# A minibinder for a bacterial gamma-glutamylcyclotransferase

Target sequence: MSRKLYIAYGSNLSVEQMAFRCPEAKIVGKAILKDWKLVFRTHADIEPCEGSTVPVLVWEINALDERNLDRYEGYPFYYIKKNLEVTFTDTDEKVSAMVYVMTKGRKASVPPTKHYYDIIAEGYDRFGFDKAVLEKALKEVAG

Starting binder, 84 residues: SQKARKKFLENVADWLLDYYEENKGKFVGGKTPSSLTETYIKVNELLDDDVVVTEKDLDEIKEDLRKLAEEIGEDYEEIMAKVQ

The two are predicted to dock like this:
């Protein structure tokens, strides 16, 4: 079964959620996505933004895991796939990996529920990510 | 113009998503039609900020829409009237 790298920036920073959704997934490492920013449209999304960064977790997944992710993400109607370059924080090594980005057809800026936000925030705490990134994204939609 | 081409594609994406949302859970066999899925992916790829949309791209989308409309029992001309 072929395996690929997958970038998580939202609720799939939850190790517990990923263990349920993608039983064969393995953490590869912590990384940074350069020239993108985290935003909220009810759920987490990313968009191009020169000079901004998003802290991310890189997973290795198999084809069954990816099929499960496609169902949870609502691919292709709510999220589509891109291949983006990320830089591992511990090695400075760069890799190309798959990531879900919300579709162009529904891009309303809407705050997340507290529960959804707290799942991501716990992931940030677990992996030592800078919560200022998360707080900025929330502030931009909370007004 | 690129702006006009992208606006057409945005309208198509909106129509396809609205159709999907209205009909999800009602598709025959419990599966979203592959033509709907494939057309939506294509349209979203063309809407990427870095993509320059050609007239050939638009012609392909229009043909994909014609085939999709026939498959799902919708009127192609009515779709075009809404998205143009």
């Amino acid at each position: 079964m072929s395996r690929k790298l997958y970038i998580a920036y939202g609720s799939n920073l939850s190790v517990e959620q990923m263990a349920f959704r993608c039983p064969e997934a393995k953490i590869v490492g912590k990384a940074i996505l350069k020239d993108w920013k985290l935003v909220f449209r009810t759920h987490a999304d990313i968009e191009p933004c020169e000079g901004s960064t998003v802290p991310v977790l890189v997973w290795e997944i198999n084809a069954l895991d990816e099929r499960n992710l496609d169902r949870y993400e609502g691919y292709p109607f709510y999220y589509i796939k891109k291949n983006l370059e990320v830089t591992f924080t511990d090695t400075d090594e760069k890799v190309s990996a798959m990531v879900y980005v919300m579709t162009k057809g529904r891009k309303a800026s809407v705050p997340p529920t507290k529960h959804y936000y707290d799942i991501i925030a716990e992931g940030y705490d677990r992996f030592g990510f800078d919560k200022a990134v998360l707080e900025k994204a929330l502030k931009e939609v909370a007004g | 113009s690129q702006k006009a081409r992208k606006k057409f594609l945005e309208n198509v994406a909106d129509w396809l998503l609205d159709y999907y949302e209205e009909n999800k859970g009602k598709f025959v066999g419990g599966k979203t039609p592959s033509s709907l899925t494939e057309t939506y992916i294509k349209v979203n790829e063309l809407l990427d900020d870095d993509v320059v949309v050609t007239e050939k791209d638009l012609d392909e989308i229009k043909e994909d829409l014609r085939k999709l409309a026939e498959e799902i029992g919708e009127d192609y001309e009515e779709i075009m009237a809404k998205v143009q």

The site comprised target loop residues Y75, P76, F77, Y78, T103, K104 and R106, and strand residues I80 and K82. The starting binder met it with two helices and their adjoining loops, surrounding target F77 with L17, Y20, T32, L36 and Y40.

All structures and binding effects here were computed, not measured in a laboratory. Each variant was made from and compared with the best design so far, called the parent.

## Around target F77 and T103

The first variant combined Y40F and N44Q, and predicted binding dropped. In the parent, binder Y40 hydrogen-bonded to target T103 and the F77 backbone, and binder N44 to the target K104 backbone. Phenylalanine lacks tyrosine's hydroxyl, but the variant could not be placed reliably, so the cause remained unclear.

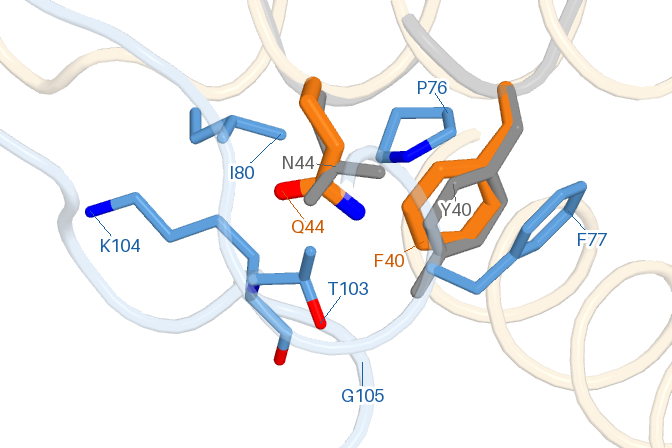
Y40F and N44Q laid onto the parent's pose, with old side chains gray, new ones orange, and target residues including F77, T103 and K104 blue. Each close-up shows one of several predicted models, with close polar atoms joined by dashes; the text counts only contacts that most of the models share.

With L17K and T32V, predicted affinity improved, and this variant became the parent. Binder L17 had rested against target F77, whereas K17 hydrogen-bonded to its backbone and lay against Y78. Lysine's long stem and polar tip suit such a double role. Binder V32 kept threonine's contact with target F77 through a more hydrophobic side chain, and binder T37 now reached that ring too.

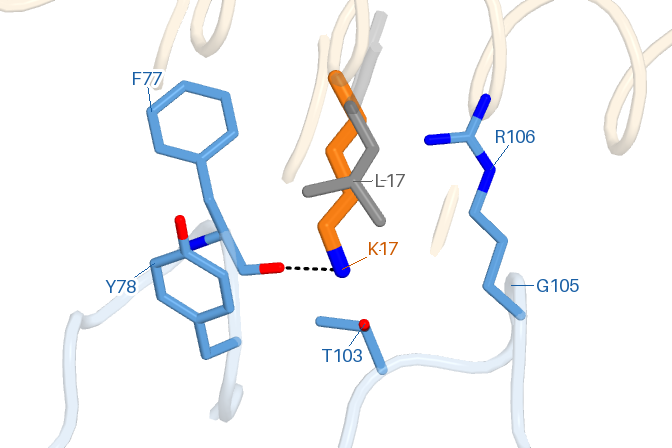
L17K beside target F77, Y78 and R106.

With K17F and Y40F, the complex was expected to be more stable, and both were carried forward. Each position gave up a hydrogen bond to the target F77 backbone. Binder F17 contacted target F77, Y78 and R106, F40 retained P76, F77 and T103, and binder D49 gained a salt bridge to target K104. Broader aromatic packing plausibly outweighed the lost bonds.

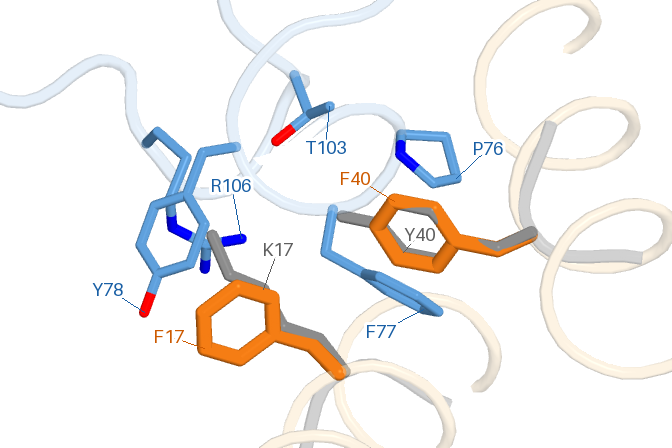
K17F and Y40F among target P76, F77, Y78, T103 and R106.

In modelled binding, the Y20V and T37E variant was impaired. Binder position 20 still touched target F77, and position 37 still touched P76 and F77, but binder D49 lost its salt bridge. Either a smaller side chain at 20 or a charge against nonpolar rings could have been responsible.

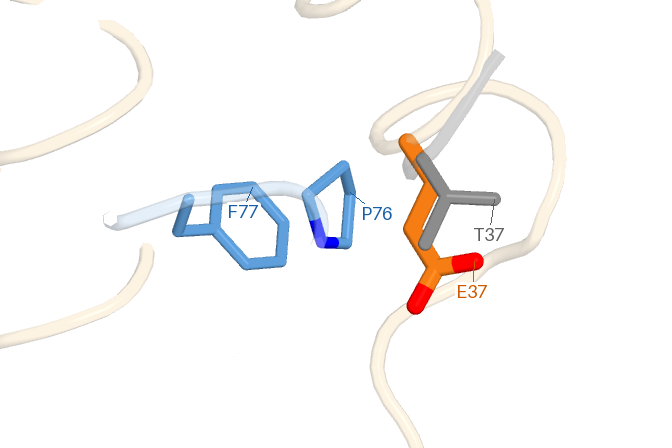
T37E beside target P76 and F77.

Next came F17L and N44Q, and predicted binding fell sharply. The parent's F17 had spanned target F77, Y78 and R106, while its N44 met I80, T103 and the K104 backbone. No trustworthy pose emerged. Losing the broad ring was a possible cause, though the two mutations were not separated.

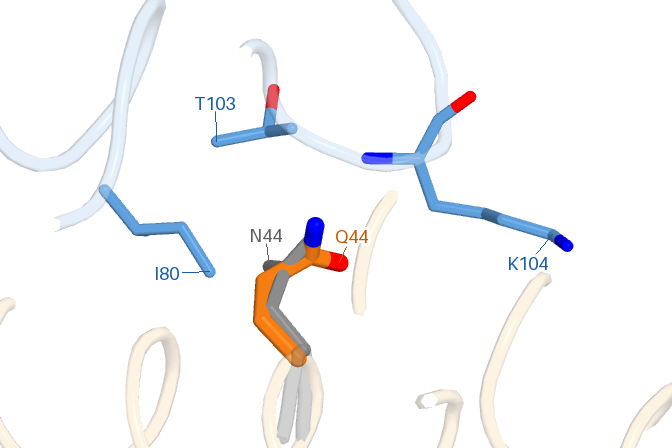
N44Q laid onto the parent's pose near target I80, T103 and K104.

## Along the target loop from Y75 to Y78

Predicted affinity was badly compromised by F40H and I41F. Binder F40 had covered target P76, F77 and T103, and binder I41 had met Y75 and P76. Histidine is more polar than phenylalanine, and a ring at 41 might crowd the loop, but there was no dependable structure in which to check either idea.

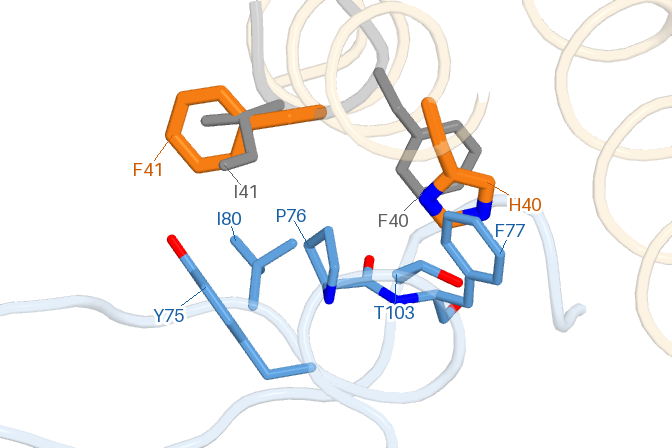
F40H and I41F near target Y75, P76, F77 and T103.

Once the binder acquired Y20W and L36F, the modelled complex was less stable. Both positions kept their contact with target F77, and W20 added Y78, while binder D49 lost its bridge to target K104. The larger rings may have fitted less comfortably around F77, despite the added contact.

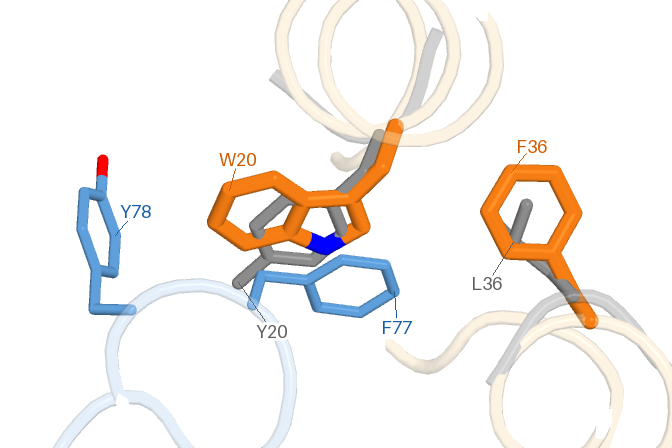
Y20W and L36F beside target F77 and Y78.

The E10W and I41V variant was strongly impaired in predicted binding. Binder E10 had no lasting partner, whereas W10 reached target K104 and G105. Shortening binder I41 kept target P76 but lost Y75, and the salt bridge to target K104 passed from binder D49 to D48. These changes did not clearly explain so large a loss.

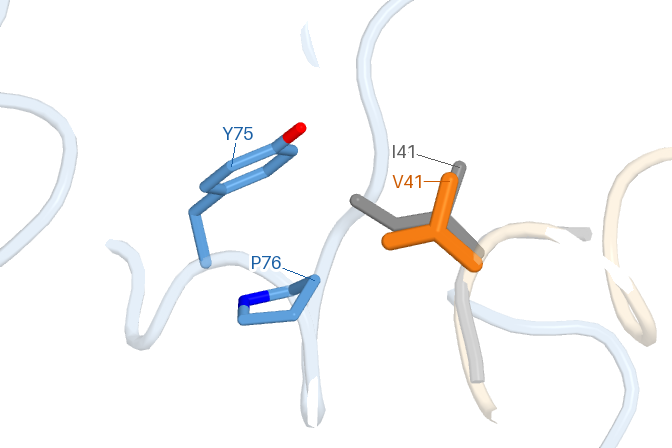
I41V beside target Y75 and P76.

## The second helix and its surroundings

When L16Q and N44Q were tried, predicted binding rose, giving a new parent. Binder L16 had only grazed target F77, and Q16 made no consistent contact. Binder Q44 preserved asparagine's contacts with target I80 and T103 and its hydrogen bond to the K104 backbone, and added packing against K104. Its extra reach may have helped, but N44Q had also appeared in two losing variants, so the accompanying sequence evidently mattered.

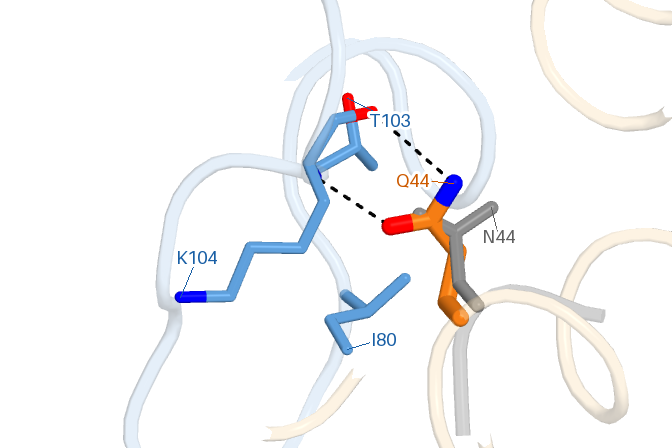
N44Q beside target I80, T103 and K104.

For D14K with Q44G, computed affinity was much poorer. Binder position 14 lost a marginal contact with target G105, and G44 kept none of glutamine's interactions. Binder F40, L47 and D48 also parted from target T103, K104 and K82, respectively, although binder Y20 gained Y78. Glycine removes the side chain and tends to destabilize helices, which may explain why the losses spread.

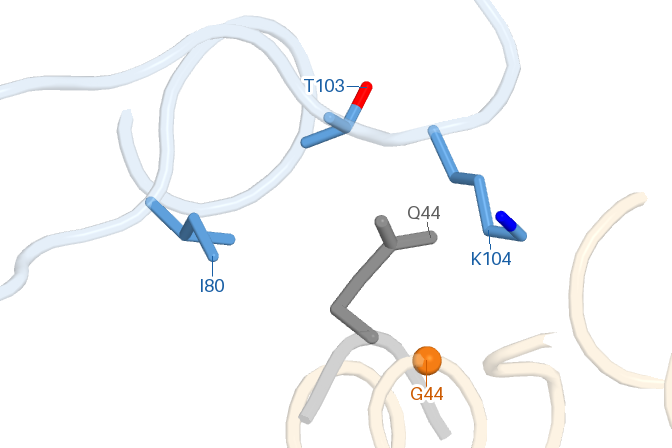
Q44G beside target I80, T103 and K104.

With T37S alone, the complex was predicted to be more stable, and the mutation was kept. Binder T37 had touched target P76 and F77, while S37 touched only P76. Binder Q44 also stopped packing against target K104. Lost contacts do not explain a gain, although removing a methyl group may have eased a tight fit.

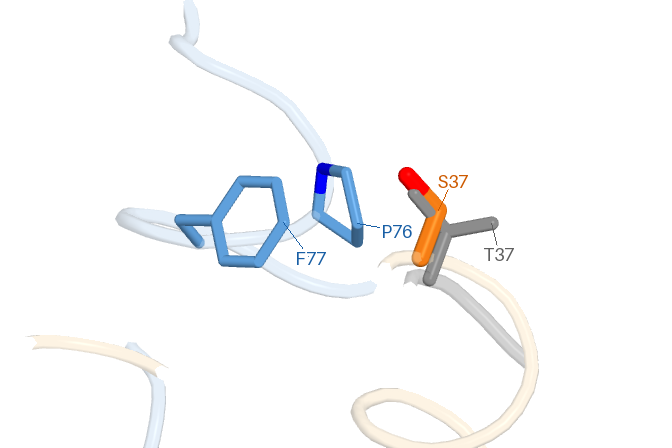
T37S beside target P76 and F77.

Modelled binding was impaired in the K24V and L47E variant. Binder K24 had brushed target Y78, and V24 found no regular partner. Binder E47 lay against target K104, as leucine had, without forming a salt bridge. Leucine may have better suited the lysine's hydrocarbon stem, though the change at 24 could also have contributed.

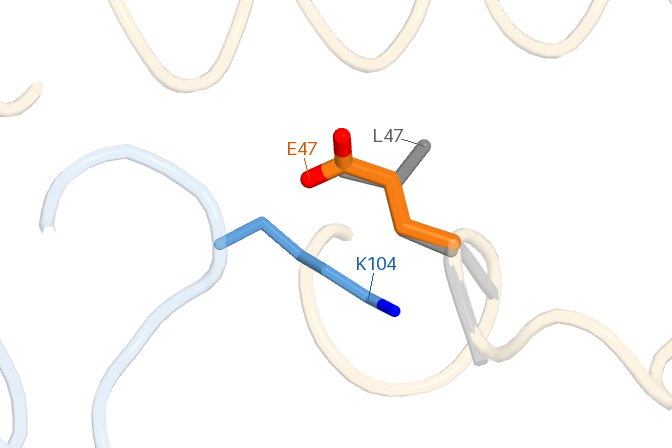
L47E beside target K104.

## The first helix and target Y78

F17V was tried by itself, and predicted binding dropped steeply. Where binder F17 had contacted target F77, Y78 and R106, V17 scarcely reached F77. This single mutation isolated the importance of position 17: valine is hydrophobic too, but was apparently too short to span that surface.

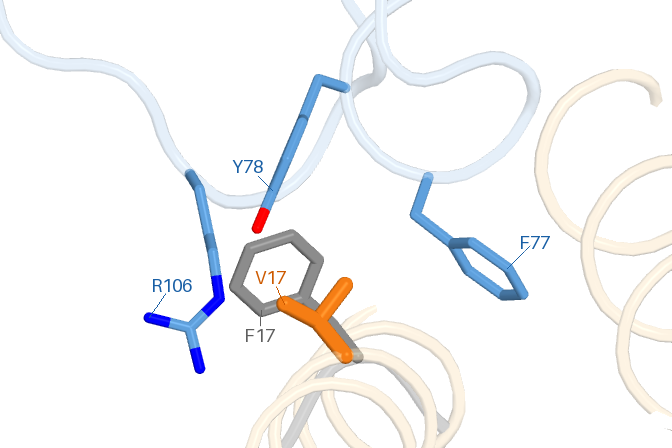
F17V beside target F77, Y78 and R106.

Expected affinity was severely compromised by Y20R and L36Y. Both parent residues had rested against target F77, and the variant had no reliable placement. A charge and a bulkier, more polar side chain probably suited the nonpolar enclosure around that ring poorly.

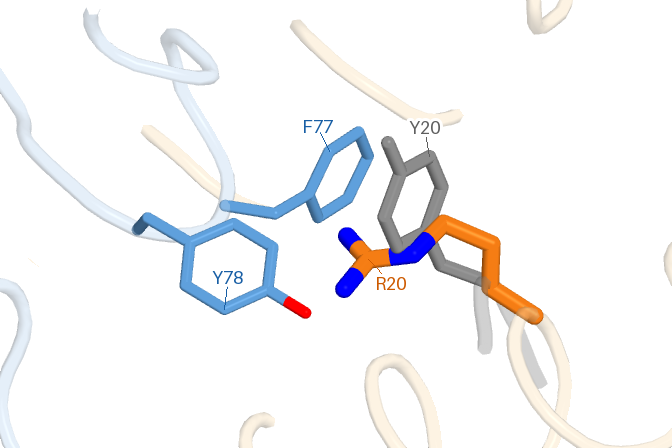
Y20R laid onto the parent's pose near target F77 and Y78.

Given E21F and F40L, the modelled complex was far less stable. Binder E21 lost its hydrogen bond to target Y78, and the pose shifted, with F21 meeting target T42, H43, Y79 and M102. Binder position 40 kept target F77 but exchanged P76 and T103 for Y78. The first helix gained contacts along target G105 to K107, while binder F17, Y20 and L36 all left F77. The new contacts apparently could not replace that cluster.

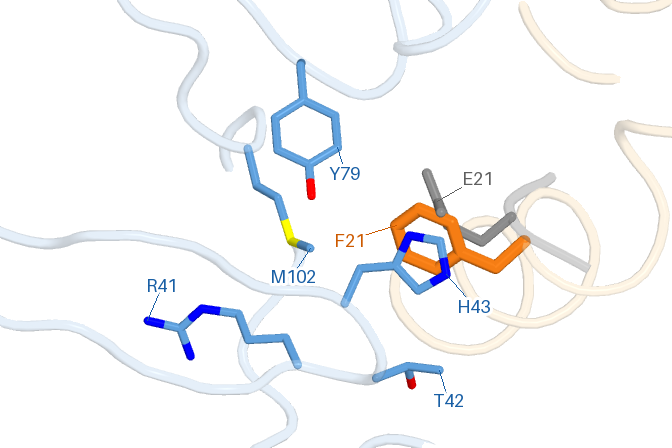
E21F near target T42, H43, Y79 and M102, with the parent laid onto the new pose.

The E21K and I41M variant was greatly impaired in computed binding. Binder K21 only skimmed target Y78, losing glutamate's hydrogen bond, while binder M41 kept target P76 and added Y75. Binder Y20 and Q44 gained packing against target Y78 and K104, respectively, and binder S37 lost P76. Lysine's charged tip cannot accept a hydrogen bond, a plausible cause, though the methionine could not be excluded.

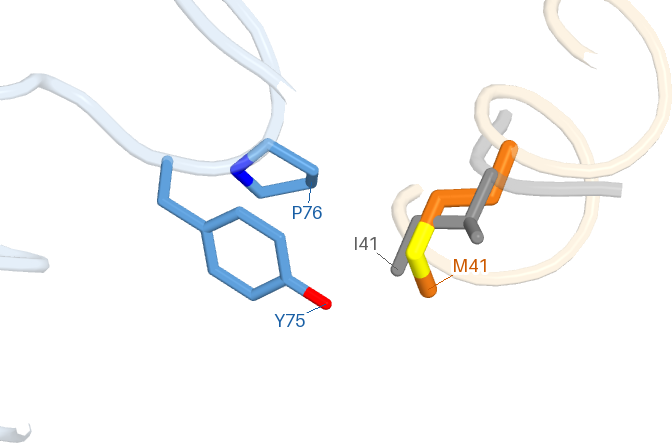
I41M beside target Y75 and P76.

## The whole interface

The best design was the T37S variant, predicted to bind far better than the start. Relative to that sequence, it carried L16Q, L17F, T32V, T37S, Y40F and N44Q.

Final binder: SQKARKKFLENVADWQFDYYEENKGKFVGGKVPSSLSETFIKVQELLDDDVVVTEKDLDEIKEDLRKLAEEIGEDYEEIMAKVQ

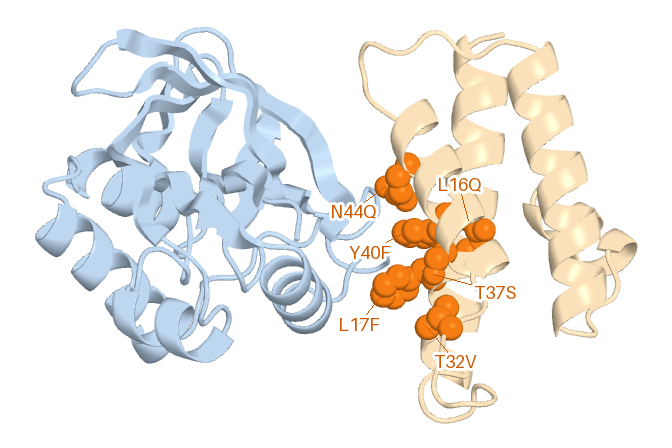
The final complex, with the target pale blue, the binder pale orange, and side chains that differ from the start as orange spheres.

The predictions favored a hydrophobic enclosure for target F77, built from binder F17, Y20, V32, L36 and F40. The clearest evidence supported a broad aromatic side chain at 17, reaching target Y78 and R106, and serine over threonine at 37, beside target P76.

The other preferences rested on paired mutations. They included a hydrogen-bond acceptor at binder 21 for target Y78, isoleucine at 41 against target P76, an amide at 44 for the target K104 backbone, and leucine at 47 against that lysine. Binder D48, never mutated, supplied a salt bridge to target K82.

The predictions argued against shrinking binder F17 and, less certainly, against glycine at 44, replacing E21, histidine or leucine at 40, charge at 20 or 37, and added bulk at 20 and 36. They favored a close fit around target F77 over additional contacts elsewhere.